# Antibody Fv designs against UPF0235 protein HY329_02040

The target is the bacterial UPF0235 protein HY329_02040: MTAHLDVRVQPGAKRESVTAQPDGSLRVSVRAPALEGRANRAVEELLAKTLGIPRSRVRIIRGESARQKVVEVETLDAEECLRRIGS

Starting Fv, numbered sequentially along each chain: VH: QVQLQQSGAELVRAGSSVKMSCKASGYTSRFSSFNWVKQRPGQGLEWIGYIYAYNGQTSYNEKFKGKTTLTVDRSSSTAYMQLRSLTSEDAAVYFCARSDRSSSSRGPSFFDSWGQGTTLTVSS VL: DIQMTQTTSSLSASLGDRVTISCRASQDIDNVLNWYQQKPDGTVKLLIYYAKHLKSGVPSRFSGSGSGTDYSLTISNLEHEDIATYFCQQGLQLPLTFGGGTKLEIK

Every structure and binding outcome described here is a computational prediction, and none has been measured.

## 1. H:D100E and L:V32D

The first mutant changes both the heavy chain (H:) and the light chain (L:); residues without a prefix belong to the target. H:D100, in CDR-H3, only grazes H4, while L:V32, in CDR-L1, packs against R62.

The pair is predicted to be helpful, and the mutant becomes the working design. H:E100 brushes A78, and L:D32 still packs against R62. Elsewhere, H:S29 meets E79, H:F31 reaches A78, and the L:D30 backbone hydrogen-bonds to R62. An acid beside an arginine is a plausible source of the gain, though neither mutation is tested alone.

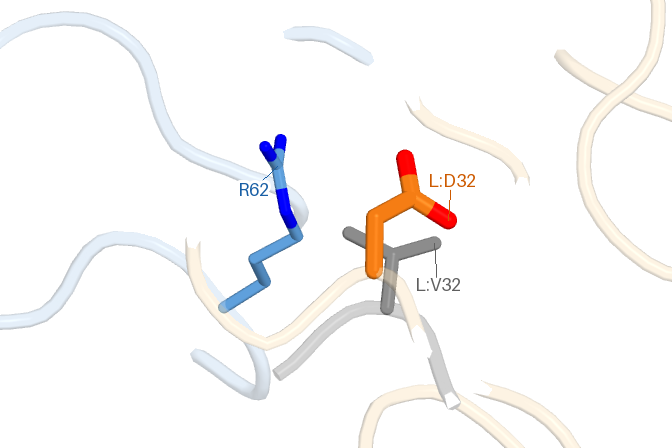
L:V32D beside R62, with the old side chain in gray, the new one in orange and the target in blue. Here and below, any dashes link polar atoms that lie close in one sampled model; the discussion ignores those that don't recur across predictions.

## 2. H:S103T

H:S103, in CDR-H3, rests against D6 and hydrogen-bonds to D23. Threonine is predicted to be harmless but no improvement, so serine stays. Both contacts survive, probably because threonine keeps the hydroxyl and adds only a methyl group.

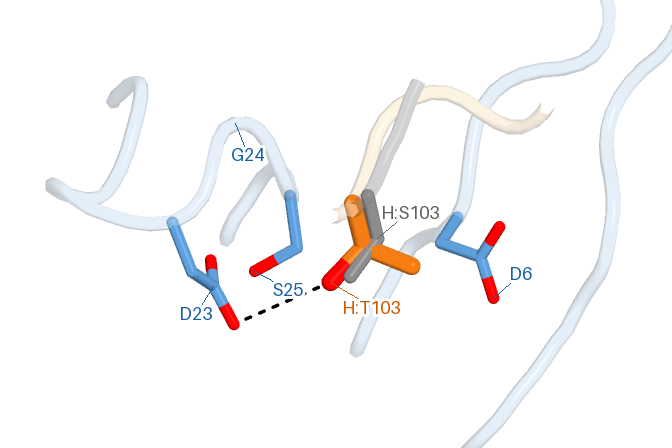
H:S103T with D6, D23, G24 and S25.

## 3. H:S102D and L:N31G

H:S102 pairs backbone to backbone with H4, packs against L5, and hydrogen-bonds to the backbones of D6 and G24. L:N31, in CDR-L1, makes only glancing contact with R62.

This mutant comes out far behind in the prediction and is dropped. It has no reliable bound pose. Aspartate likely fits poorly where a small neutral residue nestles against the target's backbone, although glycine could also loosen CDR-L1.

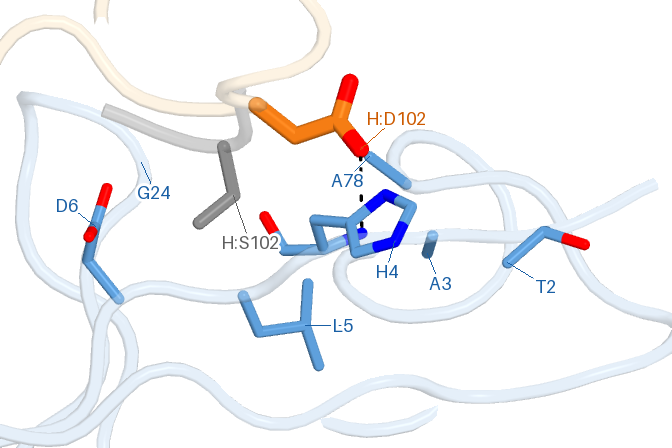
H:S102D with the surrounding H4, L5, D6 and G24.

## 4. H:R30K and H:S102Y

H:R30, in CDR-H1, engages E79 on a target helix through packing, a salt bridge and a backbone hydrogen bond. H:S102 again starts from its place against H4, L5, D6 and G24.

The combination is predicted to be very harmful and is not kept. The mutant finds no dependable placement on the target. Lysine preserves the positive charge, so the likelier culprit is a tyrosine ring crowding the space that serine fills.

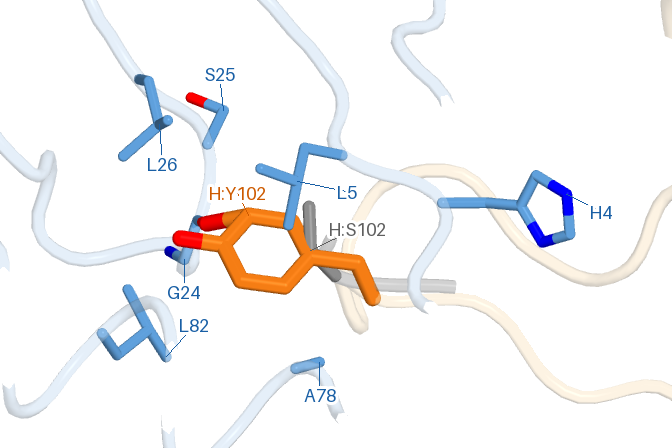
H:S102Y among target residues including H4, L5, G24 and L82.

## 5. H:S104P

H:S104, in CDR-H3, forms a backbone-to-backbone hydrogen bond with D23. Proline comes out ahead in the prediction and joins the working design.

H:P104 only skims D23. H:S105 also stops packing against D23 and H:R30 loses its salt bridge to E79, while H:F31 gains contact with E79. These contacts do not explain the improvement. Proline restricts the backbone, so it may hold this serine-rich loop in a useful shape.

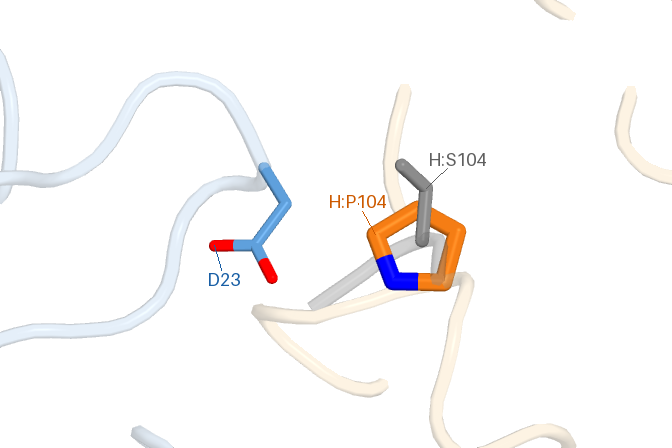
H:S104P next to D23.

## 6. H:S103Y and L:H53V

H:S103 now packs against D6 and S25, with hydrogen bonds to D23 and, through its backbone, to D6. L:H53, in CDR-L2, lies against I61 and hydrogen-bonds to its backbone.

Together the mutations are predicted to be severely harmful, and the working design stands. No trustworthy pose emerges. Tyrosine may be too large for a site that accepts serine and threonine, and valine has no side-chain group to bond with I61. Either could be responsible.

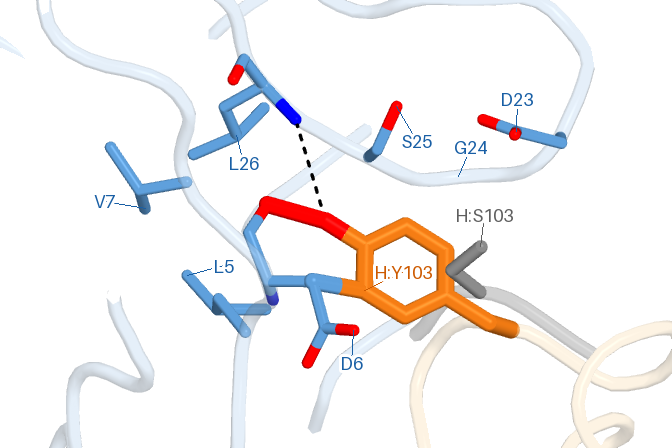
H:S103Y with nearby D6, D23, G24 and S25.

## 7. H:F31W and L:I29Y

H:F31, in CDR-H1, packs against G24 and the helix residues A78, E79 and L82. L:I29, in CDR-L1, has marginal contact with R62.

The prediction puts this mutant far behind, so it is set aside. H:W31 keeps the helix contacts but loses G24, L:Y29 makes no lasting target contact, and L:D30 loses its salt bridge to R62. The tyrosine may distort CDR-L1 and displace the neighboring acid, but a poor fit of the larger tryptophan cannot be excluded.

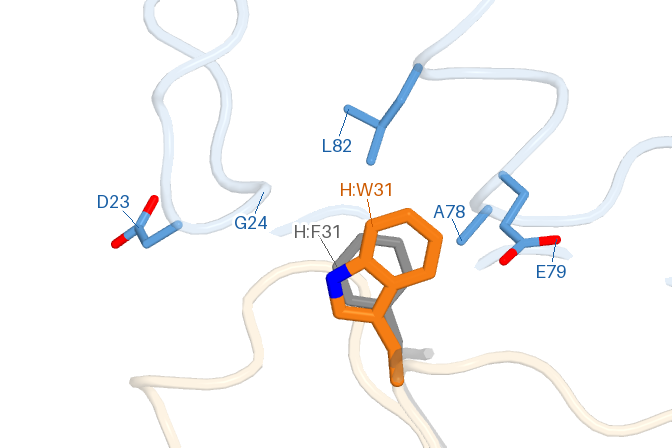
H:F31W with G24, A78, E79 and L82.

## 8. H:F110L

H:F110, late in CDR-H3, packs against H4. The change to leucine is predicted to be harmless, with no gain to carry forward. H:L110 scarcely reaches H4, which suggests that the aromatic contact contributes little.

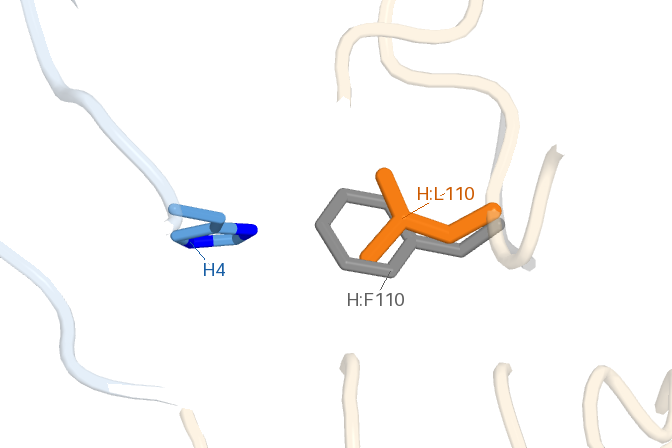
H:F110L beside H4.

## 9. H:R101Q and H:S103E

H:R101, in CDR-H3, packs against D6 and forms a salt bridge with it, while also lying near the like-charged R62. H:S103 touches D6, D23 and S25.

The double mutant comes out far behind in the prediction and is discarded. Its position on the target is uncertain. Both changes plausibly work against this acidic patch: glutamine removes a positive partner for D6, and glutamate brings a negative charge close to D6 and D23.

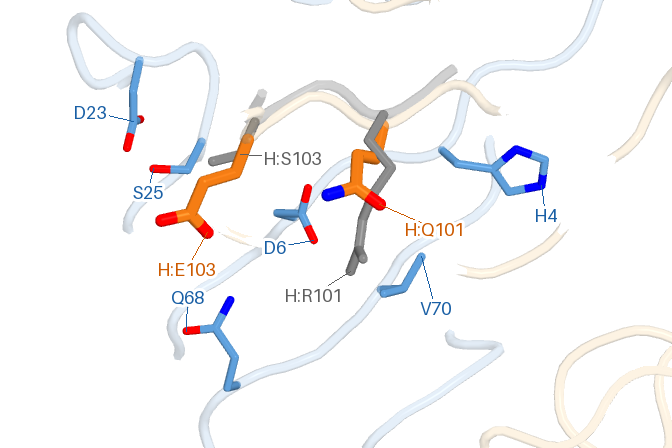
H:S103E and H:R101Q with target residues including H4, D6, D23 and S25.

## 10. H:S32V and H:F110L

H:S32, in CDR-H1, has no consistent contact with the target, and H:F110 packs against H4. This pairing is predicted to be helpful, and both mutations enter the working design.

H:V32 likewise stays off the target, and H:L110 just grazes H4. Since H:F110L alone changes little in mutant 8, the gain appears to need the valine, by itself or with the leucine. The contacts offer no explanation, though better packing within the antibody is possible.

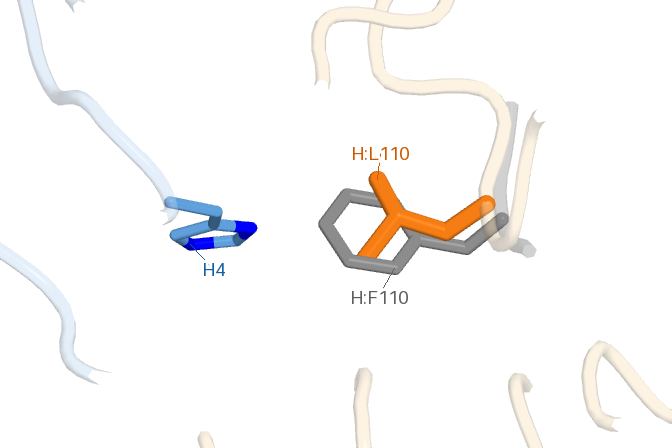
H:F110L, one of this mutant's two changes, with H4.

## 11. L:D32F

In the working design, L:D32 both packs against R62 and forms a salt bridge with it. Phenylalanine is predicted to be very harmful, so aspartate remains.

The ring still lies against R62, but the salt bridge is gone. CDR-H3 suffers too, as H:S102 loses its backbone pairing with H4 and H:R106 its salt bridge to D6. This single mutation suggests that packing alone is a poor substitute for charge pairing here, and that added bulk may shift the whole pose.

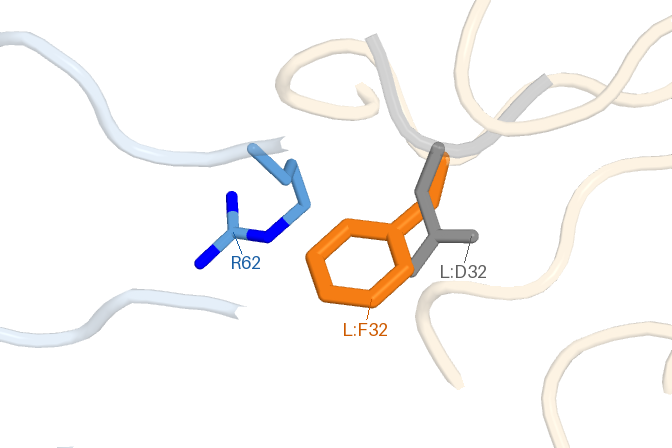
L:D32F against R62.

## 12. H:P104D and H:S105L

H:P104 and H:S105 are neighbors in CDR-H3, each in faint contact with D23. Their replacement comes out behind in the prediction and is not adopted.

H:D104 restores the backbone hydrogen bond with D23, and H:L105 packs against that residue. H:R30 bonds to the P22 backbone, H:F31 touches G24, and H:S102 pairs with the S25 backbone, but H:S103 loses its backbone bond to D6. The added contacts may be outweighed by losing proline's rigidity or by placing an acid beside D23.

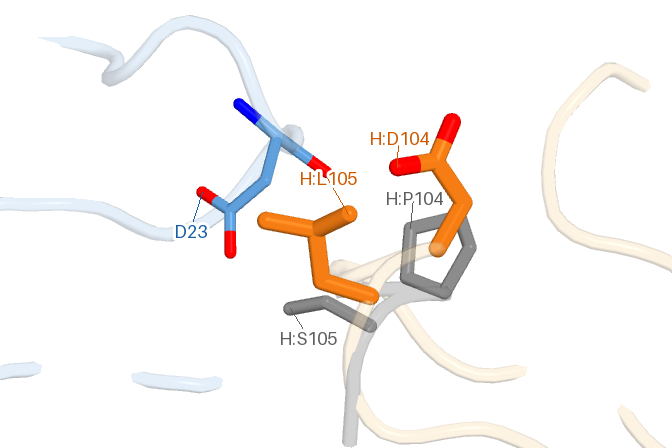
H:P104D and H:S105L around D23.

## 13. H:R106G

H:R106, in CDR-H3, packs against D6, forms a salt bridge with it and hydrogen-bonds to Q68. With glycine, the mutant falls far behind in the prediction, and the arginine is retained.

H:G106 has no persistent target contact, and a gained contact between H:F31 and G24 does not compensate. The arginine's charge and reach appear important, although glycine's flexibility may add to the cost.

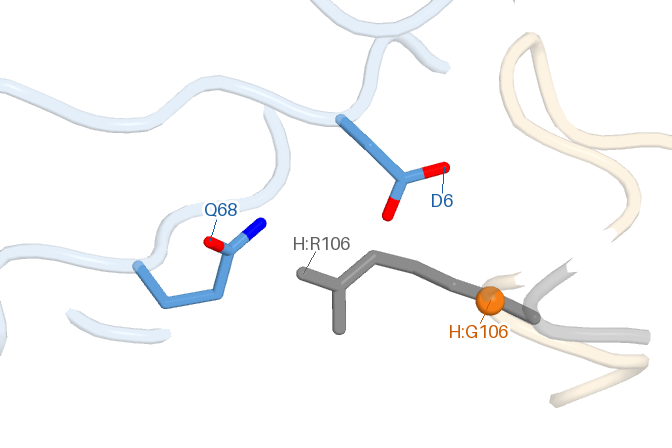
H:R106G with D6 and Q68.

## 14. H:S102D and H:L110I

H:S102 holds its hydrogen bonds to the backbones of H4, D6 and G24 and its packing against L5, while H:L110 only brushes H4.

The mutations are predicted to be strongly harmful and are left out. No convincing complex forms in the model. H:S102D accompanies the same result in mutant 3 with a different partner, which points to the aspartate more than to the conservative isoleucine.

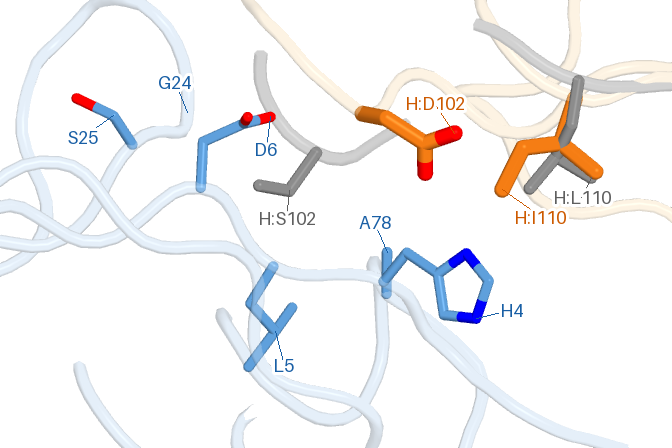
H:S102D and H:L110I, laid onto the earlier design's pose, with target residues including H4, L5, D6 and G24.

## 15. H:R30P and H:S105R

H:R30 packs against E79, and H:S105 is at the fringe of D23. In the prediction this mutant comes out far behind, leaving the working design unchanged.

Its pose is too uncertain to assign contacts. Proline removes the long side chain next to E79 and may bend CDR-H1. Arginine could in principle pair with D23, but it may also crowd the loop, and the two effects cannot be separated.

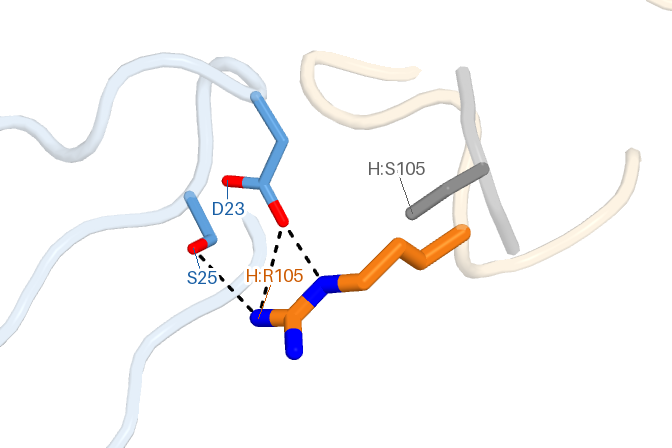
H:S105R near D23 and S25.

## 16. H:S103K and L:D32Q

H:S103 packs against D6 and bonds to it through the backbone, while L:D32 packs and pairs its charge with R62. Changing both is predicted to be very harmful, and neither change is kept.

H:K103 preserves the D6 contacts and adds packing and a salt bridge with D23. However, L:Q32 only packs against R62, and H:R106 stops packing against D6. Losing the acid at L:32 would fit mutant 11, though the long lysine may also disturb CDR-H3.

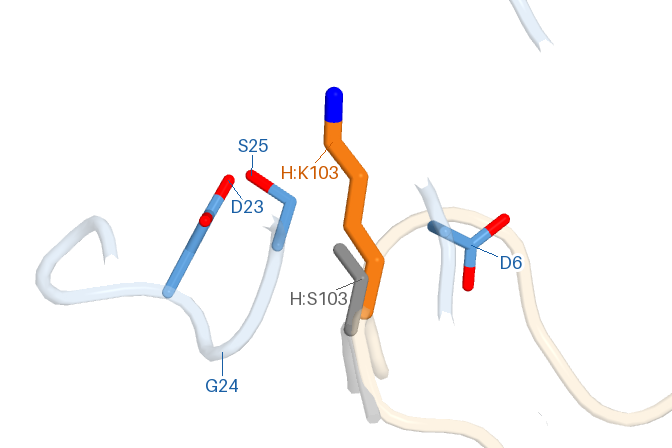
H:S103K with D6, D23, G24 and S25.

## 17. L:I29L

L:I29 has only a fleeting contact with R62. Leucine is predicted to be harmless, and with nothing gained, isoleucine stays. The contact with R62 remains just as light, and a hydrophobic residue of the same size probably preserves the shape of CDR-L1.

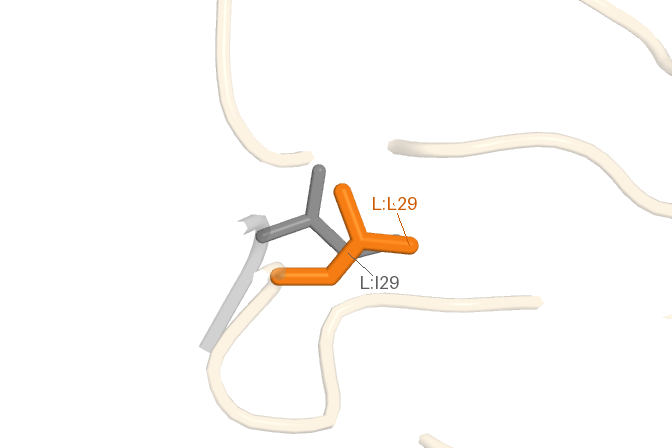
L:I29L, with no target residue close enough to be drawn.

## 18. L:Y49L

L:Y49, a framework residue just before CDR-L2, packs against H4, I61 and E72 and hydrogen-bonds to E72. Leucine comes out behind in the prediction and is not carried forward.

L:L49 touches only H4. Tyrosine probably suits this site because its ring spans the neighboring strands while its hydroxyl can reach the E72 carboxylate.

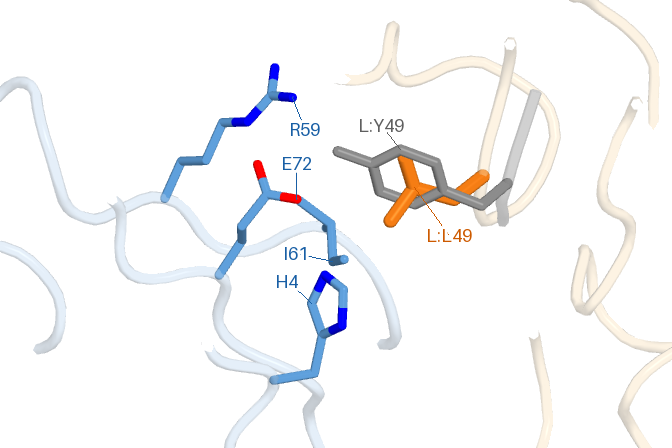
L:Y49L with H4, R59, I61 and E72.

## The final design and what the target favors

The best design is mutant 10, which carries H:S32V, H:D100E, H:S104P, H:F110L and L:V32D. It comes out far ahead of the starting Fv in the prediction, with moderate confidence in the modelled interface.

Final sequence: VH: QVQLQQSGAELVRAGSSVKMSCKASGYTSRFVSFNWVKQRPGQGLEWIGYIYAYNGQTSYNEKFKGKTTLTVDRSSSTAYMQLRSLTSEDAAVYFCARSERSSPSRGPSLFDSWGQGTTLTVSS VL: DIQMTQTTSSLSASLGDRVTISCRASQDIDNDLNWYQQKPDGTVKLLIYYAKHLKSGVPSRFSGSGSGTDYSLTISNLEHEDIATYFCQQGLQLPLTFGGGTKLEIK

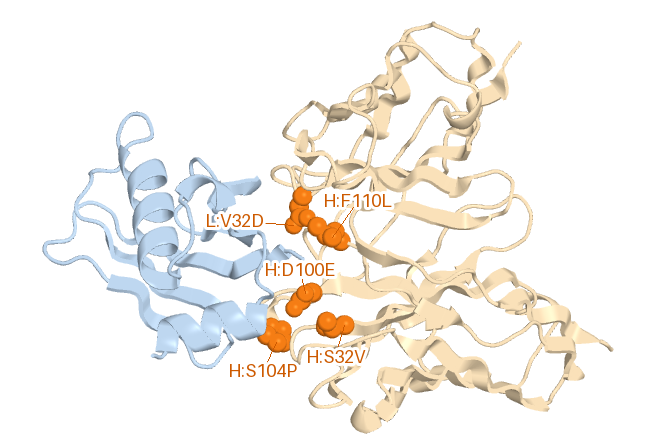
The final complex, with the target in pale blue, the binder in pale orange and side chains that differ from the start as orange spheres.

The predictions favor a CDR-H3 that fits closely against the target strand from H4 to D6. That means serine at H:102, serine or threonine at H:103, and arginines at H:101 and H:106 to pair with D6. Of those arginines, only H:R106 is tested alone. Proline is favored at H:104, and so is valine at H:32 alongside H:L110, both apparently for indirect reasons.

On the light chain, the predictions favor acids at L:30 and L:32 facing R62, and tyrosine at L:49 for I61 and E72. The model also places L:Y50 against I61, R62 and V70, L:H53 against I61, and H:F31 on the helix at A78, E79 and L82, with H:Y27, H:S29 and H:R30 around E79. These contacts are worth preserving, though their separate contributions are unknown. H:E100 lies near the like-charged D77, so its presence in the best design does not establish it as ideal.

The predictions argue against removing the acid at L:32, the arginine at H:106 or the tyrosine at L:49. Bulky or charged residues at H:102 and H:103 also look risky, although that evidence comes entirely from double mutants. Extra contacts with D23 do not by themselves bring better predicted binding, and are a poor trade for those with D6 and R62.